Design review of a minibinder against an SH3b domain

The target is an SH3b domain-containing protein from Pseudomonadota, and the sequence shown may be only one domain of it.

Target sequence: MSRFFLVALFIACGAGAAEFRSVQDNAAVLYDAPSRAATALYVVSRNYPLEVIVNLEAWVKVRDHAGALTWIERKSLGDKRMVLVIAPSAEARQRPEDGAPPAFSAAQNVALELLEAAPNGWLHVRHADGATGFLRAASVWGD

The starting design is a helical minibinder of 75 residues: MKSLADLFIIINKLKSGDISNPTEEELELIKKIIKKHKKQVKEVDDEETKEFLKKNIKKYKKVVKEIEEKLKKRQ

Modelled complex:
Amino acid sequence: MSRFFLVALFIACGAGAAEFRSVQDNAAVLYDAPSRAATALYVVSRNYPLEVIVNLEAWVKVRDHAGALTWIERKSLGDKRMVLVIAPSAEARQRPEDGAPPAFSAAQNVALELLEAAPNGWLHVRHADGATGFLRAASVWGD
Amino acid sequence: MKSLADLFIIINKLKSGDISNPTEEELELIKKIIKKHKKQVKEVDDEETKEFLKKNIKKYKKVVKEIEEKLKKRQ
Repeated sequence: MSRFFLVALFIACGAGAAEFRSVQDNAAVLYDAPSRAATALYVVSRNYPLEVIVNLEAWVKVRDHAGALTWIERKSLGDKRMVLVIAPSAEARQRPEDGAPPAFSAAQNVALELLEAAPNGWLHVRHADGATGFLRAASVWGD
Repeated sequence: MKSLADLFIIINKLKSGDISNPTEEELELIKKIIKKHKKQVKEVDDEETKEFLKKNIKKYKKVVKEIEEKLKKRQ
């Protein structure tokens, strides 16, 4: 394989998509430094989505939807993918197209489980009550 | 309460002292946050998290009393 392939692979690895996780504990504390002796800033609940910025052995630096950078214990993060509605409301549809019948609606700040990305800016999501549907990626944070 | 983002917004206002003109809607949101934190104290196993939740509950109850007095004086 040529040197150009190796360079392209390195560049792709360095330009990866944002990494998101969610809180798996009922409640977890966000700190201003990677230590329990640091200042506790906020408490977040199960399923709250967070962007992973820095991975340490026991601590993870995370960004929230408002852009704040804080530290959370690694054990408090799980693999469940969640998104947060940032639009005033989001209407999920039965199919990934604007003309499809509605499935459910969600208000701003509601957390939805991300099931999969769909083409053309659609996301397949699940509401906490079990309803599923497709909504516009622009309506949420954390994809 | 719909999400924890509302909790962060209210907490930041409380820390900055920006509760000079409270609304009945903001008061109700803080009361809902207190109720959720009380439930979480009972369900959370981590003692440091439990202690932080309890500390927040005490702080928010004082704020509720202050807001209630301000709203009564407007009546």

The site consists of strands and their adjoining loops. The binder's N-terminus and first helix lie near target Tyr42, Tyr48 and Asn109, its second helix near target Asn26 and Ser45, and its third along target Val29 and Ala40 to Val43. All structures and effects described here are computed predictions of the interface, not measurements. Each trial modifies the template, meaning the best design so far. Residues belong to the binder unless marked as the target's.

1. With Lys2Asp, predicted affinity rises. Lys2 only brushes target Asn109 and Val110, and Asp2 holds no lasting contact, but nearby Leu4 gains packing against target Asn47 and Ala111. The benefit may therefore be indirect, through a better-seated N-terminus. This variant becomes the template.

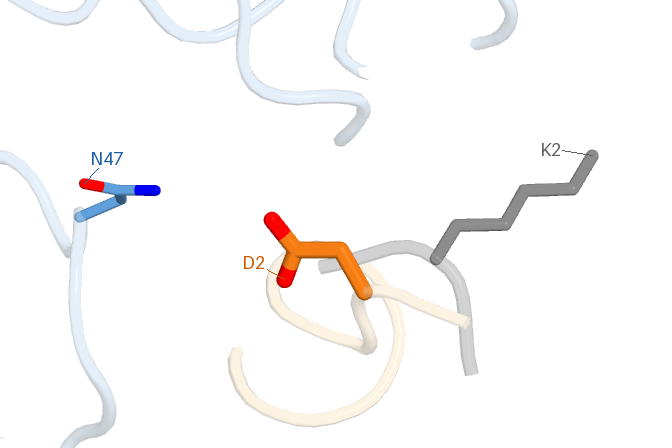
Lys2Asp near target Asn47, with the old side chain in gray, the new one in orange and target residues in blue. In every panel, a dashed line is a polar contact in that particular model; the description keeps to bonds found in a majority of the models.

2. Ile9Arg/Asn56Phe is predicted to be severely damaging. In the template, Ile9 grazes target Asn109 and Asn56 grazes target Val43. The variant has no reliable pose, so its contacts cannot explain the loss or assign it to either substitution.

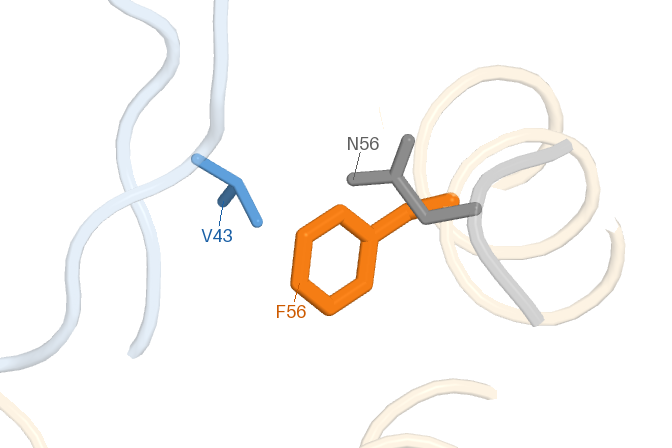
Asn56Phe, overlaid on the template's pose, beside target Val43.

3. Met1Gln/Phe8Tyr/Glu48Gln comes out ahead in the prediction. Gln1 lightly touches target Asn47 and Ala128, where Met1 had no stable contact. The ring at position 8 moves from target Tyr48 and His65 to target Tyr42 and Ala66. Gln48 trades the glutamate's salt bridge with target Arg36 for hydrogen bonds to that residue's side chain and backbone and to target Tyr31. An amide can both donate and accept hydrogen bonds, which may suit this spot, although no substitution is isolated. All three enter the template.

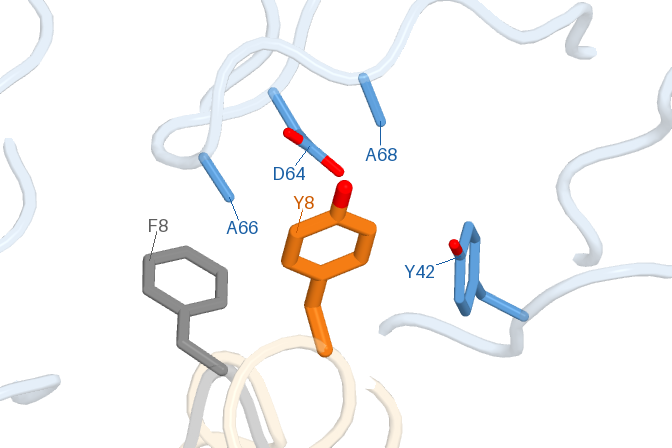
Phe8Tyr with target Tyr42, Asp64, Ala66 and Ala68.

4. Asn56Phe alone makes predicted affinity fall sharply. The new ring only skims target Leu41 and Tyr42, while Phe52 loses its packing on target Leu41 and Gln48 its hydrogen bond to target Tyr31. Positions 52 and 56 are a helical turn apart, so two phenylalanines there plausibly compete for the same surface.

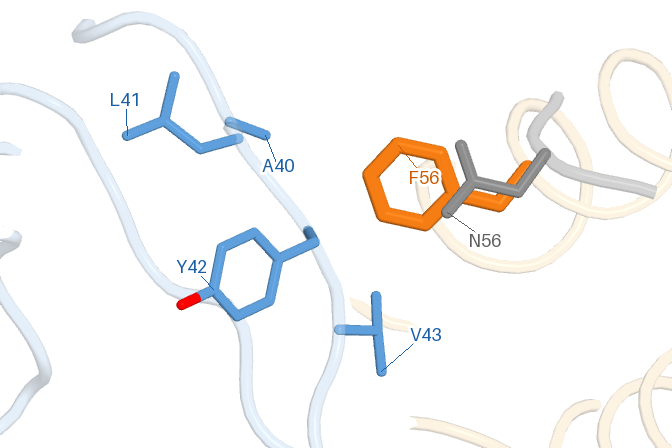
Asn56Phe beside target Ala40, Leu41, Tyr42 and Val43.

5. Gln1Glu/Gln48Trp is expected to be a weaker binder. Glu1 packs against target Val110. Trp48 lies against target Tyr31 and Arg36 and still hydrogen-bonds to the tyrosine, but the bonds to the arginine disappear. Phe52 also comes away from target Leu41 and Tyr42, and Val44 from target Asn26, suggesting that the added packing does not repay these losses.

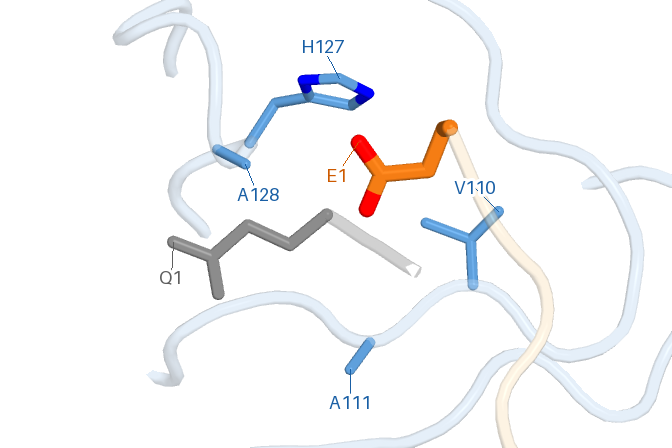
Gln1Glu with target Val110, Ala111, His127 and Ala128.

6. Ser3Tyr/Gln48Trp falls behind in the prediction. Tyr3 rests on target Val110, whereas Ser3 just reached target Asn109. Trp48 packs on target Tyr31 with none of the glutamine's hydrogen bonds, and Val44 again leaves target Asn26. Both tryptophan variants give up polar bonds to target Arg36, a likely shared cause, though each carries a second change.

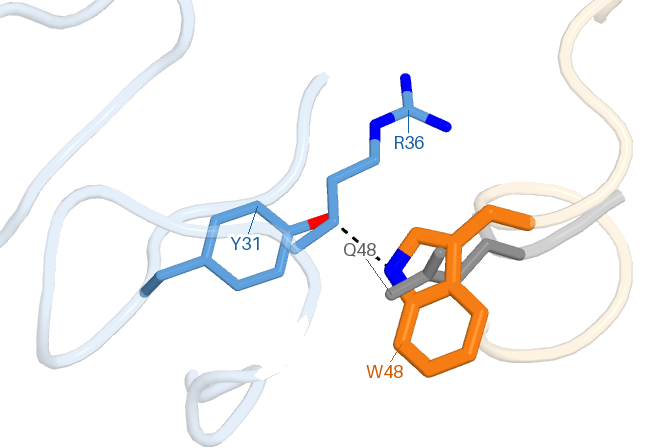
Gln48Trp with target Tyr31 and Arg36.

7. Predicted affinity falls with Ser3Leu/Ala5Tyr/Gln40Asn. Leu3 makes only glancing contact, and Tyr5 spreads over target Tyr48, His65 and Leu84 but leaves target Asn109, which also loses its hydrogen bond from Asp6. Asn40, a methylene shorter than glutamine, packs on target Ala27 but no longer bonds to target Ser45 or the backbone of target Asn26. The lost hydrogen bonds may outweigh the larger aromatic contact.

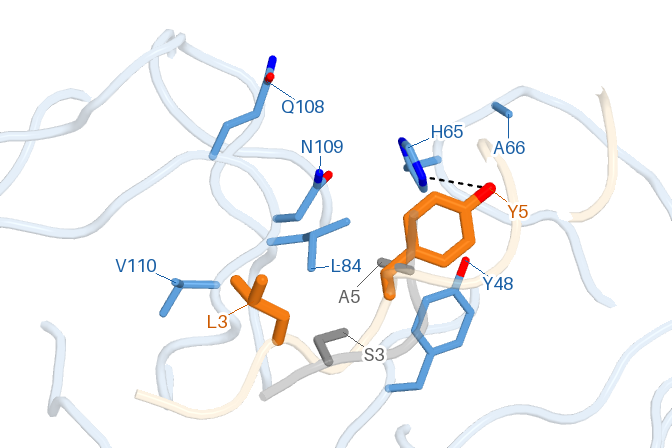
Ala5Tyr and Ser3Leu near target Tyr48, His65, Leu84, Asn109 and Val110.

8. Ala5Pro is predicted to be tolerated, with no clear gain, and the template keeps alanine. Pro5 retains the packing on target Asn109 but not that on target His65. Proline is often accommodated at the start of a helix, which may explain the small effect.

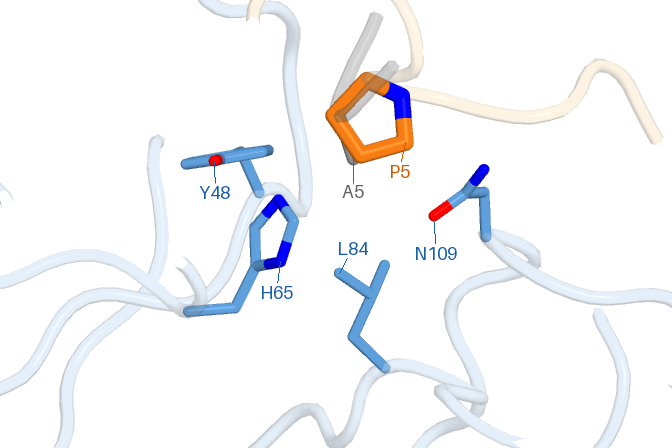
Ala5Pro with target Tyr48, His65, Leu84 and Asn109.

9. Gln1Tyr leaves predicted affinity about level and is not kept. The ring packs on target Ala111 and Ala128, where glutamine makes only light contact. Extra packing at a chain end, which is probably mobile, seems to count for little.

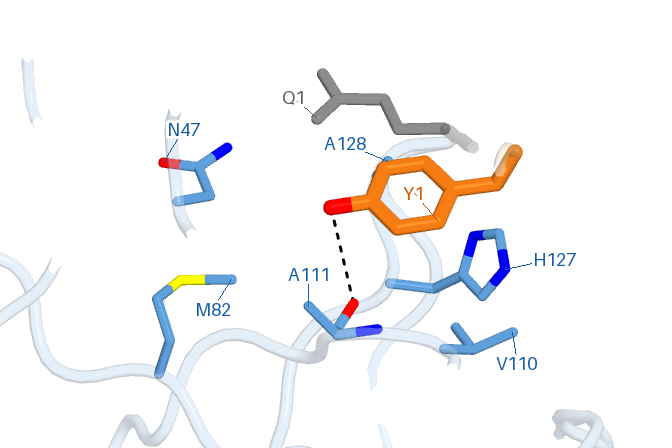
Gln1Tyr near target Asn47, Val110, Ala111, His127 and Ala128.

10. Leu4Ile/Glu43Gln/Leu53Gln is expected to be a far weaker binder. In this template Leu4 grazes target Ser45, Glu43 hydrogen-bonds to target Asn26 and Leu53 packs on target Val43. A polar glutamine could be a poor partner for that valine, but without a dependable pose the cause remains open.

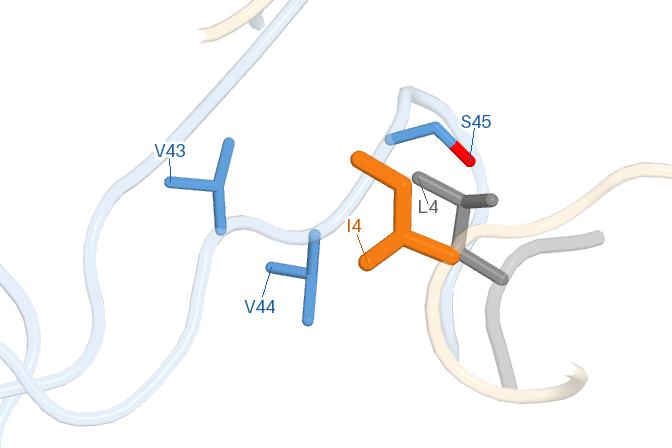
Leu4Ile near target Val43, Val44 and Ser45.

11. Phe52Ile/Asn56Phe is predicted to be advantageous. Phe52 covered target Val29 and Ala40 to Val43. The smaller Ile52 sits on target Val29, Tyr31 and Ala40, and Phe56 takes over the stretch from target Ala40 to Val43. Gln40 gains packing on target Ala27, while Thr49 leaves target Val29 and Gln48 loses its hydrogen bonds to the side chains of target Tyr31 and Arg36. Since Phe56 was so costly beside Phe52 in trial 4, isoleucine appears to make room for it. The pair is carried into the template.

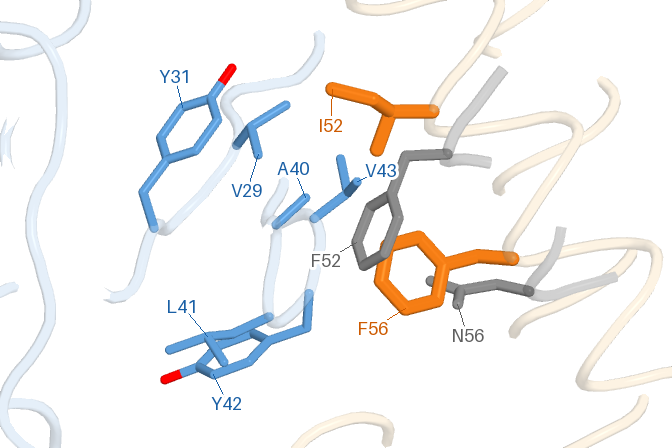
Phe52Ile and Asn56Phe with target Val29, Tyr31 and Ala40 to Val43.

12. With Leu4Ile/Ile52Arg/Phe56Leu, predicted affinity drops steeply. Leu4 now packs on target Asn47, Tyr48 and Ala111 and forms a backbone-to-backbone hydrogen bond with target Asn109. The variant alters this anchor, puts a charge on the largely nonpolar patch under Ile52 and removes the ring at 56. Any of these could matter, and no trustworthy pose emerges to separate them.

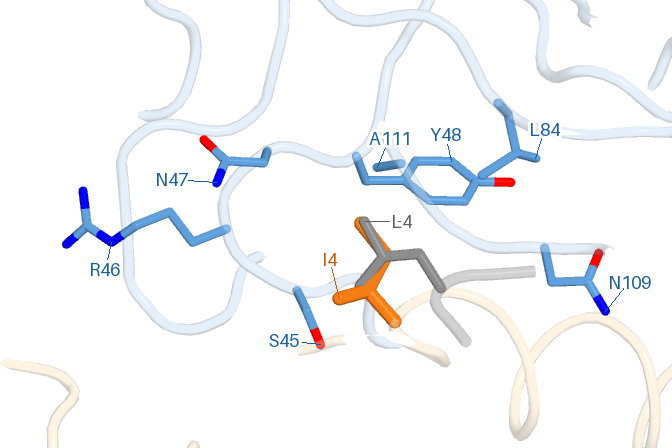
Leu4Ile near target Asn47, Tyr48, Leu84, Asn109 and Ala111.

13. Leu4Tyr/Lys36Ile/Phe56Tyr comes out behind in the prediction. The pose shifts, and of the leucine's partners Tyr4 keeps only target Ala111. Ile36, like the lysine, scarcely reaches target Ser45. Tyr56 hydrogen-bonds to the backbone of target Ala40 and Leu41 but packs only on target Val43. Gln48 regains its bond to target Tyr31, while Tyr8 leaves target Tyr42. The new polar bonds apparently fail to compensate for the lost packing.

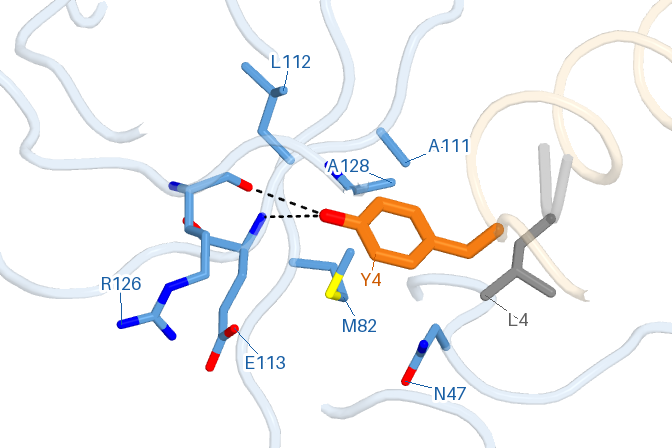
Leu4Tyr near target Asn47, Met82, Ala111 and Ala128.

14. Asp46Pro/Ile52Phe/Phe56Trp is predicted to be highly damaging. It removes the Asp46 salt bridge to target Arg36 and puts large rings at both 52 and 56. Crowding like that inferred in trial 4 is plausible, but the variant cannot be placed with confidence, so this is conjecture.

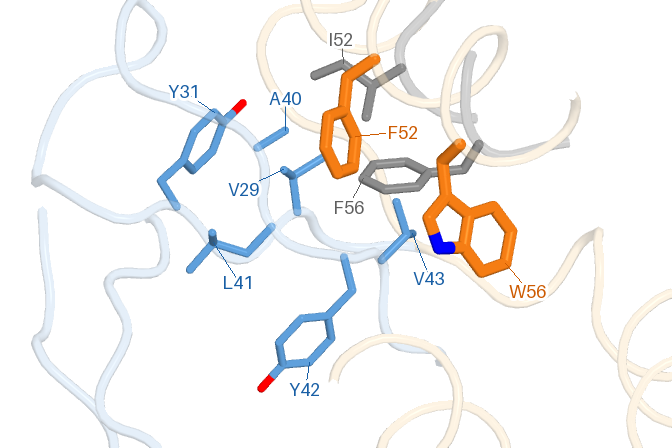
Phe56Trp and Ile52Phe, overlaid on the template's pose, with target Val29, Tyr31 and Ala40 to Val43.

15. A much weaker binder is expected from Gln1His/Leu4Met/Val44Trp. His1 lies on target Asn47 instead of target His127 and Ala128, and Met4 exchanges all the leucine's contacts for packing on target Ser45. The bulky Trp44 reaches target Asp25 and Asn26, and neighboring Glu43 loses its hydrogen bond to that asparagine, although Gln48 regains one to target Arg36. The displaced N-terminus and the disturbance at target Asn26 may both contribute.

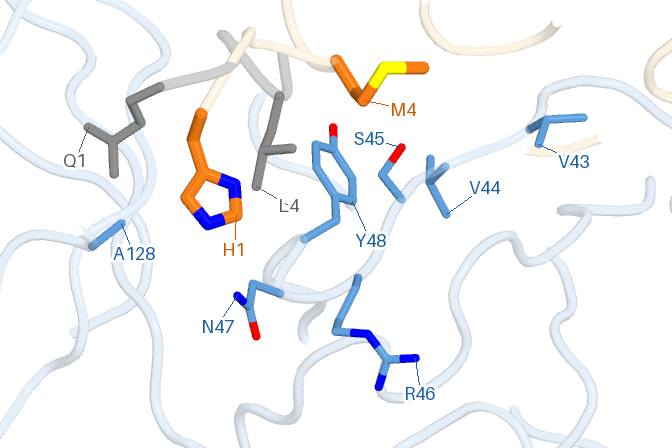
Leu4Met and Gln1His near target Ser45, Asn47, Tyr48 and Ala128.

16. Gln40Asn/Glu43Thr lowers predicted affinity. Thr43 preserves the hydrogen bond to target Asn26, and Asn40 still bonds to that residue's backbone, but it does not reach target Ser45. The same bond is missing in trial 7, suggesting that glutamine's length matters, though neither trial tests it alone.

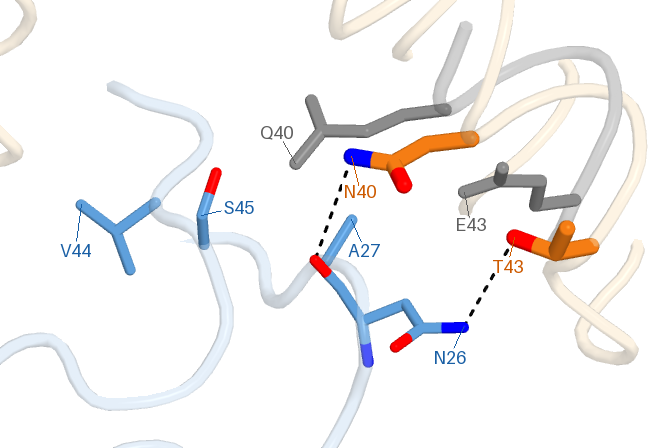
Gln40Asn and Glu43Thr with target Asn26, Ala27, Val44 and Ser45.

17. Ser3Asn/Ala5Glu/Tyr8Leu is predicted to be roughly neutral and is not adopted. The pose shifts, with Asn3 leaving target Asn109 and Glu5 moving to target Val110. Leu8 abandons the tyrosine's site around target Tyr42 for target Tyr48, His65 and Leu84, much of which Ala5 had covered. Lys15 gains packing on target Tyr42 and a salt bridge to target Asp64. The first helix seems to have an alternative seating of similar quality.

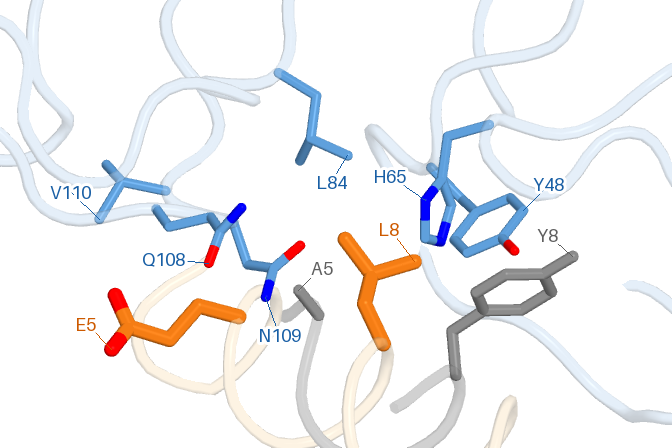
Tyr8Leu and Ala5Glu near target Tyr48, His65, Leu84, Asn109 and Val110.

18. Ala5Pro, on the current template, makes no appreciable difference to predicted affinity, so alanine stays. Pro5 packs on target Leu84 and Asn109 and again gives up target His65, a contact that appears dispensable.

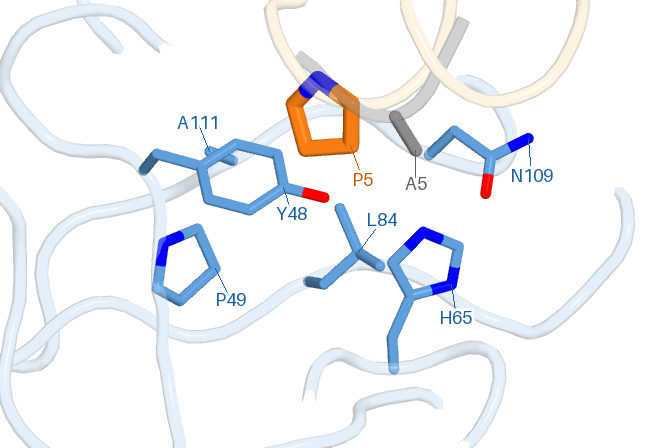
Ala5Pro near target Tyr48, Pro49, His65, Leu84 and Asn109.

The best design overall is the template from trial 11, carrying Met1Gln/Lys2Asp/Phe8Tyr/Glu48Gln/Phe52Ile/Asn56Phe. It is predicted to bind far better than the starting design, with a confidently modelled interface.

Final sequence: QDSLADLYIIINKLKSGDISNPTEEELELIKKIIKKHKKQVKEVDDEQTKEILKKFIKKYKKVVKEIEEKLKKRQ

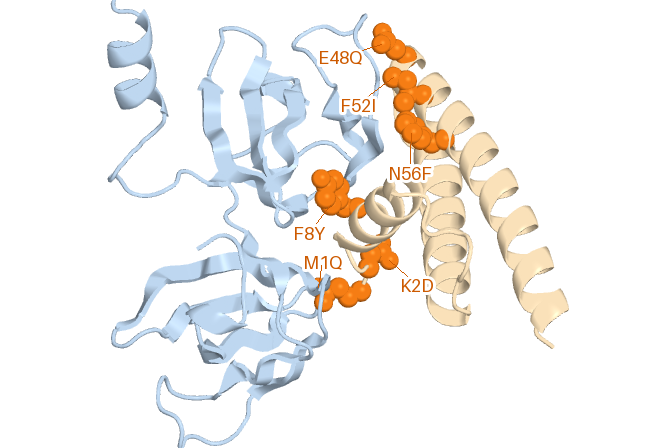
The final complex, with the target in pale blue, the binder in pale orange and side chains that differ from the start as orange spheres.

Against this target, the predictions favor a fitted hydrophobic face on the third helix: a medium aliphatic residue at 52 on target Val29, Tyr31 and Ala40, phenylalanine at 56 along target Ala40 to Val43, and leucine at 53 on target Val43. Around it they favor polar side chains of sufficient reach, with Gln40 linking target Asn26 and Ser45, Glu43 bonding to target Asn26, and Asp46 and Gln48 engaging target Arg36. At the N-terminus they favor aspartate over lysine at 2, and leucine at 4 against target Asn47, Tyr48 and Ala111. Tyr8 covers the area around target Tyr42, though positions 1, 5 and 8 allow some variation.

The clearest thing to avoid is a pair of large rings at 52 and 56. Variants with tryptophan at 44 or 48, asparagine at 40, arginine at 9 or 52, or any tested replacement for Leu4 also fare worse in the predictions, but always alongside other substitutions, so those cautions are less certain.